# Side-chain changes in a minibinder against ImmR

The target is the HTH-type transcriptional regulator ImmR from Oscillospiraceae.

Target sequence: MLSQRLRLLRQSRCKTQSEIAALLSISRSAYALYEAGKRQLNYDSLVTLADFYHVSLDYLFSRTDVPELQRSFTREERRLLSRYRALDSRGRETVQAMADTEYSISNRKK

Starting binder: SDILEKLAEGFFEALDERLKEMKKEGLSKEEALEILSEKMDEVFNQVIEKYGKGASEEEIKEAKEFKDSGFDIDVEEIYQ

In silico complex, binder last:
């Protein structure tokens, strides 16, 4: 639930509701109502919070339980990222195309 | 609703005022939080009495739910 994740994220960063309200340029009471689930944040505010907390919008909307910042990569994943980051733009495009293809194959039911 | 936001603002103002008074009296952050926790219903009722004129039963219920779930008091902001 969005409101629960917003509260959890804020508390994990040791921020007050007033501090987050200031980040969004709204009153503390307005932010507290969003966090209580009584009001909806607009899109720009959600993007601002996702960027501030370094999490995905999918995490905020409870579409995943994995916060991006606290996720551990396996050794294999770190090696892949290291090699990818060393590529030029052409090489990165090649790897992206292959990954997209293999992802599509893996997500088809057979 | 406009009334729910007005009640929420009044509630935070009342809590802040009491925290500032307790800090001035020399109470610790922990003592102040304990006292506020015990007085939460009293503060809420005072806010409803002051700002809740014309509020529907549903708006009062929403305000009570906010009080119960919006309980995150910014003690660090005042006690710094």
């Amino acid at each position: 639930m969005l409101s629960q994740r917003l509260r959890l994220l804020r508390q994990s960063r040791c921020k007050t509701q007033s501090e987050i309200a200031a980040l969004l340029s709204i009153s503390r009471s307005a932010y507290a109502l969003y966090e209580a689930g009584k009001r909806q944040l607009n899109y720009d505010s959600l993007v601002t919070l996702a960027d501030f907390y370094h999490v995905s919008l999918d995490y905020l909307f409870s579409r995943t339980d994995v916060p991006e910042l606290q996720r551990s990569f396996t050794r294999e994943e770190r090696r892949l990222l290291s090699r990818y980051r060393a590529l030029d733009s052409r090489g990165r495009e090649t790897v992206q195309a292959m990954a997209d293809t293999e992802y599509s194959i893996s997500n088809r039911k057979k | 609703s406009d009334i729910l936001e007005k009640l929420a603002e009044g509630f935070f103002e009342a809590l802040d005022e009491r925290l500032k008074e307790m800090k001035k009296e020399g109470l610790s952050k922990e003592e102040a939080l304990e006292i506020l926790s015990e007085k939460m219903d009293e503060v809420f009722n005072q806010v409803i009495e002051k700002y809740g004129k014309g509020a529907s039963e549903e708006e009062i219920k929403e305000a009570k739910e906010f009080k119960d779930s919006g309980f995150d008091i910014d003690v660090e902001e005042i006690y710094q």

All structures and binding effects here come from computation, not from measurement.

## Helices 1 and 3 around target L33

E5D/S69E has a likely neutral predicted binding outlook. The shorter D5 keeps the salt bridge to target R39 but no longer rests against target L33. Binder S69 only grazes target R7, whereas E69 hydrogen-bonds to it through its own backbone. Binder D74 loses its hydrogen bond to the backbone of target Q17. Gains and losses may cancel, and the starting design remains the baseline.

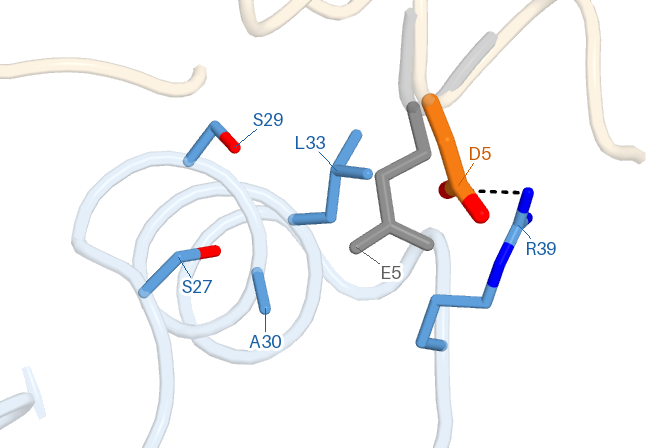
E5D beside target S27, S29, A30, L33 and R39, with the old side chain gray, the new one orange and target residues blue. Dashes in these pictures mark polar contacts in a single prediction; a bond that most other predictions lack is treated as absent in the text.

After F66Y/S69L/G70Q, predicted affinity is higher. Y66 covers target A32, L33 and A36 as phenylalanine does, and position 69 shifts its light contact from target R7 to A36. Q70 supplies an amide that hydrogen-bonds to target Q17, which binder I73 and E77 now also engage. This cluster may outweigh the loss of binder F12's contacts with target S29 and A32, and of binder D16's salt bridge to target R28. All three changes enter the baseline.

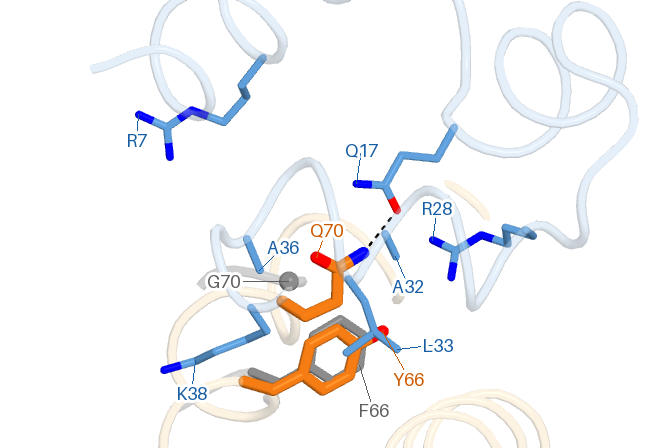
F66Y and G70Q with target R7, Q17, R28, A32, L33, A36 and K38.

## The periphery and binder position 66

E25D/A55L is predicted to strongly disfavor binding. Neither E25 in helix 1 nor A55 in a loop steadily touches the target, yet the variant cannot be placed reliably. The contacts do not explain this, and both changes are dropped.

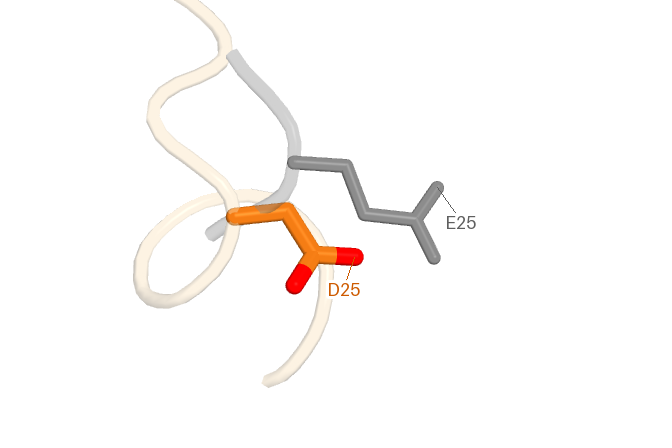
E25D, with no target residue near enough to draw.

The predicted affinity class for K64E/Y66F/V75E is compromised. Of these helix 3 residues, only Y66 steadily meets the target in the baseline, and the variant's binding mode is uncertain. Added negative charge might unsettle an already acidic helix, but that effect is not isolated. The baseline stands.

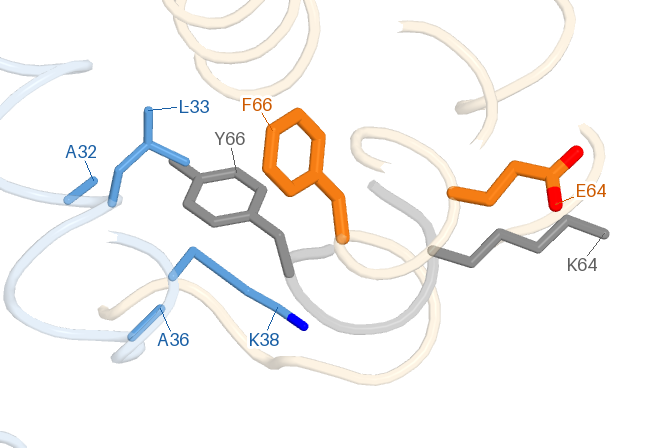
Y66F and K64E with target A32, L33, A36 and K38.

For Q46K/A63Y/Y66F, the modelled outlook is likely negative. Binder positions 46 and 63 stay off the interface, and F66 covers the same nonpolar patch as Y66. Binder F12 regains target S29 and A32, while binder D16 replaces E77 as the salt-bridge partner of target R28. These exchanges offer no clear cause for the decline, and the variant is set aside.

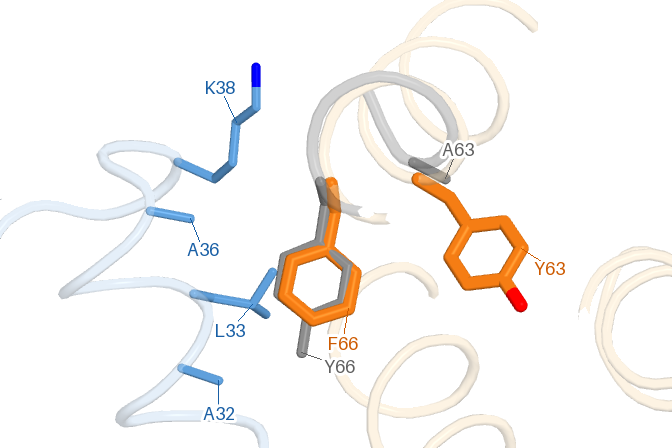
Y66F and A63Y with target A32, L33, A36 and K38.

## The helix 1 face and the contacts around target Q17

After E5W/F12L, computed affinity is far lower. Baseline E5 pairs with target R39, hydrogen-bonds to S27 and lies against A30 and L33, while binder F12 leans on target R28. Tryptophan cannot form the salt bridge, and leucine lacks the flat ring. Either could explain why no dependable complex emerges, and neither is kept.

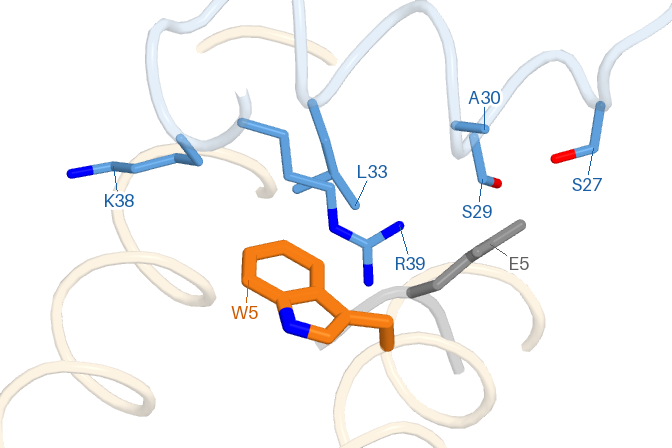
E5W, overlaid on the earlier design's pose, with target S27, S29, A30, L33, K38 and R39.

E9Q/E77M, within the binding region, is expected to weigh heavily against binding. Baseline E9 meets target S29 through packing and a hydrogen bond from its own backbone, both of which glutamine could preserve. Binder E77 hydrogen-bonds to target Q17 and S18 and pairs with R28. Methionine cannot replace that polar network, making it the likelier cause, though the variant's position is unresolved. Both changes are discarded.

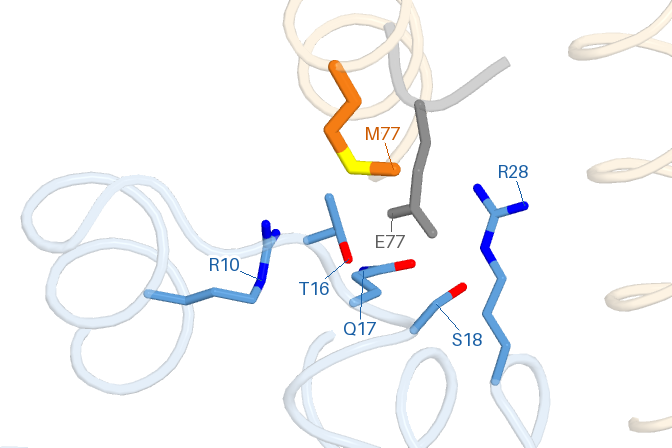
E77M among target R10, T16, Q17, S18 and R28.

Predicted affinity for E5T/E77Y is severely compromised. Both replaced glutamates form salt bridges with target arginines. Threonine is short and neutral, and tyrosine brings a bulky ring to a site that seems suited to a carboxylate. The variant has no trustworthy placement, and the baseline is unchanged.

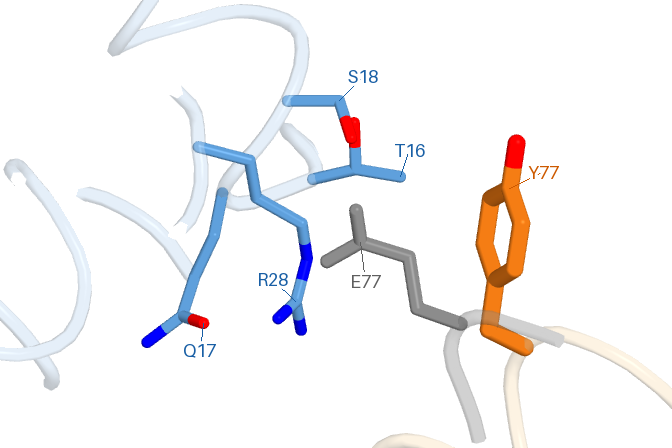
E77Y, overlaid on the earlier design's pose, with target T16, Q17, S18 and R28.

The computed outlook for D2N/L4R/E65R is strongly negative. In the baseline, D2 brushes target R39, L4 sits against target L33, and E65 pairs with target K38. The new arginines plausibly repel this basic edge of the target while sacrificing a hydrophobic contact. No convincing bound arrangement appears, and the variant is dropped.

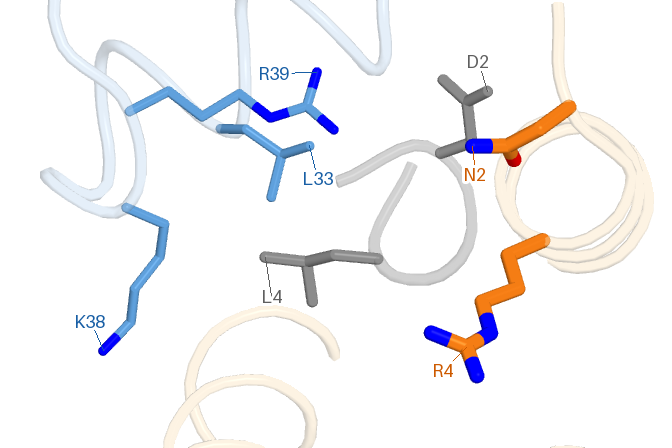
L4R and D2N, overlaid on the earlier design's pose, with target L33, K38 and R39.

After S1D/Y66F/Q70G, modelled affinity is lower. Binder position 1 has no steady contact either way, and F66 retains its patch. Glycine removes the hydrogen bond to target Q17, and binder I73 and E77 also let go of that residue. Gains elsewhere, including binder D16's salt bridge to target R28, apparently do not compensate. This suggests that the Q17 cluster matters, and the baseline holds.

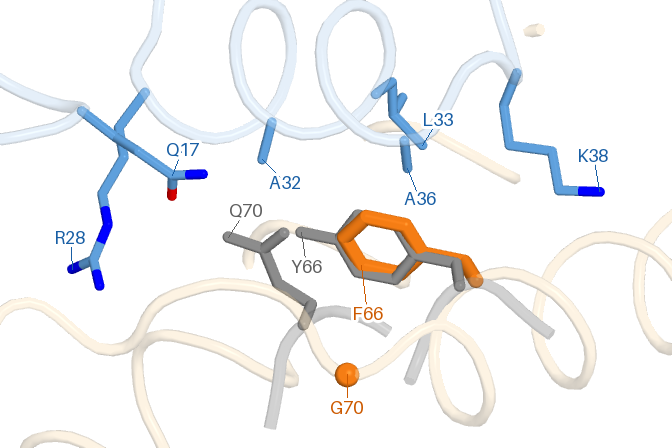
Y66F and Q70G with target Q17, R28, A32, L33, A36 and K38.

## The edges near target R28 and K38

L15Y/E34D/Q46K is predicted to strongly favor binding. None of the old residues has a steady target contact, and among the new ones only Y15 reaches the target, skimming R28. Elsewhere, binder L4 and E62 settle against target K38 and binder A8 against target S29, while binder E5 and E9 shed some contacts. The helices may seat differently, but the direct contacts do not explain so large a gain. All three changes are carried forward.

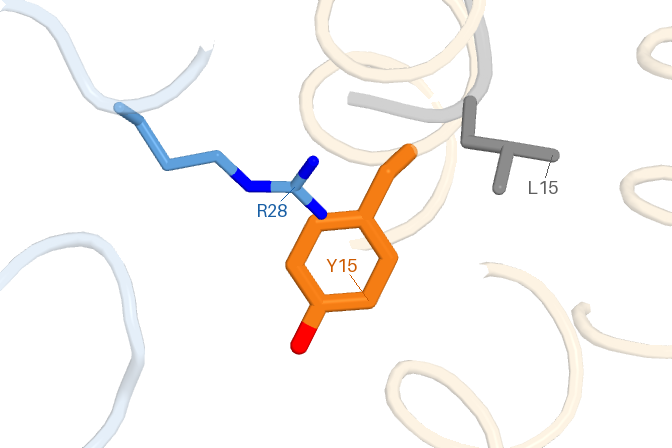
L15Y near target R28, with the old binder overlaid on the new pose.

Expected affinity for E9P/E62Q/L69S is badly compromised. Baseline E9 hardly reaches target S29, but proline lacks a backbone NH and may distort helix 1. Q62 gives up the charge that pairs with target K38, and S69 removes the nonpolar bulk against target A36. With the complex poorly defined, any of these could contribute. None is retained.

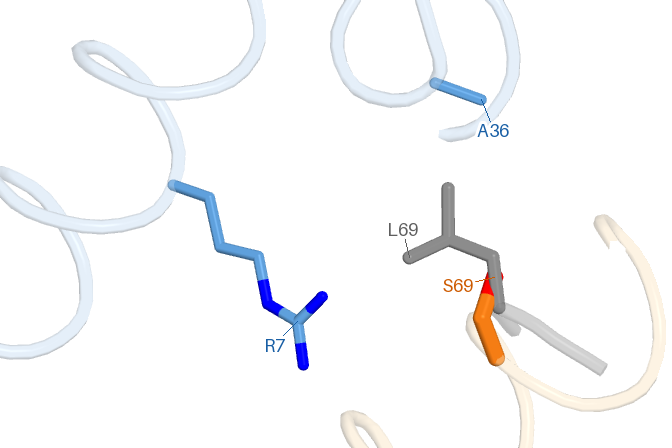
L69S, overlaid on the earlier design's pose, with target R7 and A36.

## Helix 3 and the binder's C-terminus

E76Y/Q80E has a likely negative predicted outlook. Baseline E76 forms a salt bridge with target R7 and a hydrogen bond with target Q11, whereas tyrosine merely rests on Q11. Binder Q80 lies against target C14 and hydrogen-bonds to its backbone, while E80, which lacks the amide donor, has no steady contact. The lost polar bonds probably explain the decline, and the baseline stays.

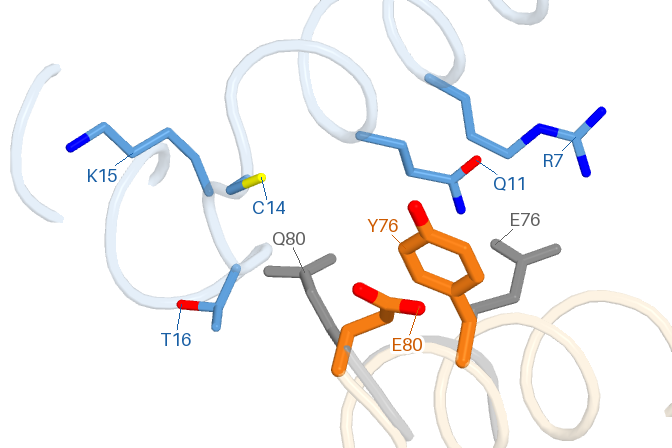
E76Y and Q80E with target R7, Q11, C14, K15 and T16.

After A8K/Y66W/E77D, predicted affinity is far lower. Baseline A8 fits against target S29 and L33, and binder Y66 against target L33 and A36, so larger residues may crowd this surface. Binder E77 by now links target R10 with the Q17 backbone, a span aspartate might not reach. The variant yields no reliable geometry to separate these possibilities and is discarded.

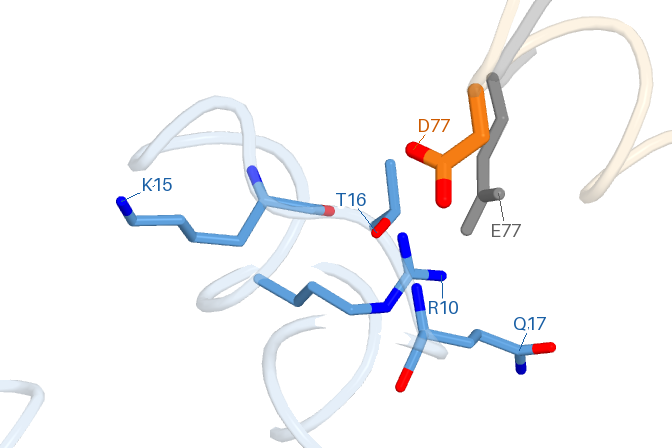
E77D, overlaid on the earlier design's pose, with target R10, K15, T16 and Q17.

Within the binding region, Y66F/Q70M/I73V is computed to sharply disfavor binding. F66 keeps the contacts with target L33 and A36. M70 trades the hydrogen bond to target Q17 for packing against target A32, and the smaller V73 still touches target Q17 but loses R7. The contacts point toward binder positions 70 and 73, without isolating either. The baseline is retained.

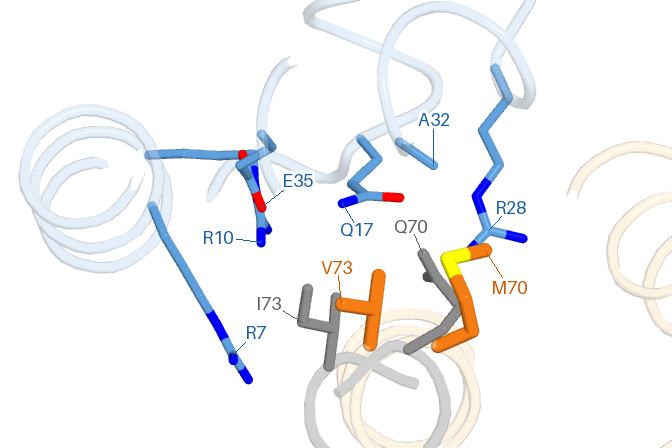
I73V and Q70M with target R7, R10, Q17, R28, A32 and E35.

The predicted affinity class for Y66F/D74M is improved. F66 adds target A32 to its contacts with L33 and A36. Binder D74's salt bridge to target R28 disappears, and M74 has no steady partner. In helix 1, E9 gains a backbone hydrogen bond to target S29, F12 regains target S29 and A32, and A8 leaves target L33. Both changes are kept, with neither separately credited. The earlier declines involving Y66F may therefore reflect its companion changes.

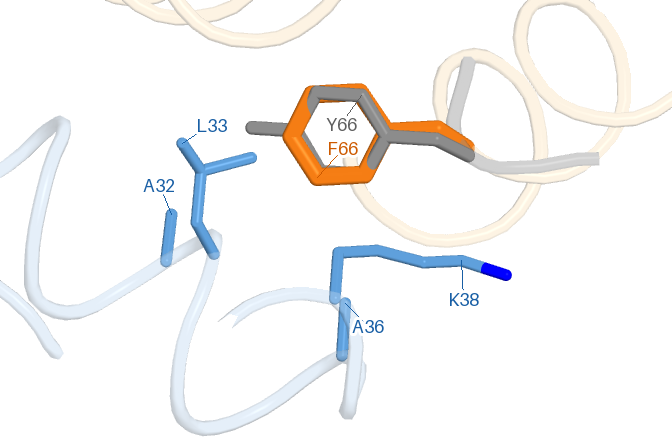
Y66F with target A32, L33, A36 and K38.

## The whole interface

This last variant is the best overall, with predicted binding far better than the start. It carries L15Y/E34D/Q46K/S69L/G70Q/D74M, and position 66 is back to phenylalanine.

Final binder: SDILEKLAEGFFEAYDERLKEMKKEGLSKEEALDILSEKMDEVFNKVIEKYGKGASEEEIKEAKEFKDLQFDIMVEEIYQ

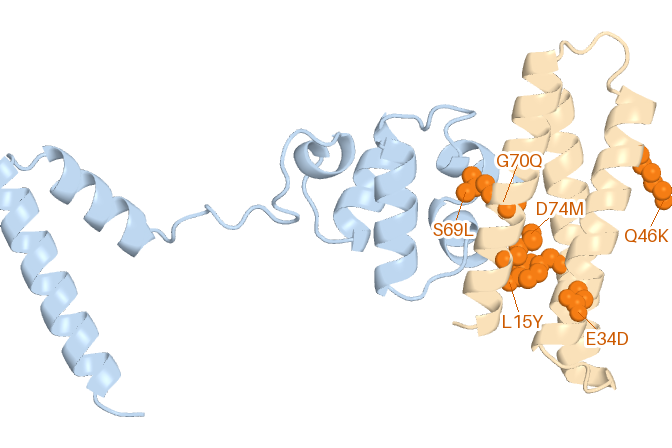
The final complex, with the target pale blue, the binder pale orange and side chains that differ from the start as orange spheres.

The predictions favor a binder that covers target A32, L33 and A36 with nonpolar side chains: leucine at positions 4 and 69, phenylalanine at 12, and phenylalanine or tyrosine at 66. A small residue at binder position 8 appears to suit target S29. Around target Q17, they favor a hydrogen-bonding glutamine at binder position 70, supported by isoleucine at 73 and glutamate at 77, with glutamine at 80 reaching the backbone of target C14.

They also favor acids facing the target's basic rim: binder E5, D16, E62, E76 and E77 pair with target R39, R28, K38, R7 and R10, respectively. The acid at binder position 74 appears dispensable, and positions outside the interface can seemingly shift predicted binding substantially in either direction.

Because every variant combines changes, the cautions are inferences. The predictions argue against removing the charge at binder positions 5, 76 or 77, shortening E77, losing the amide at 70, placing arginines near target K38 and R39, crowding position 8, or putting proline in helix 1.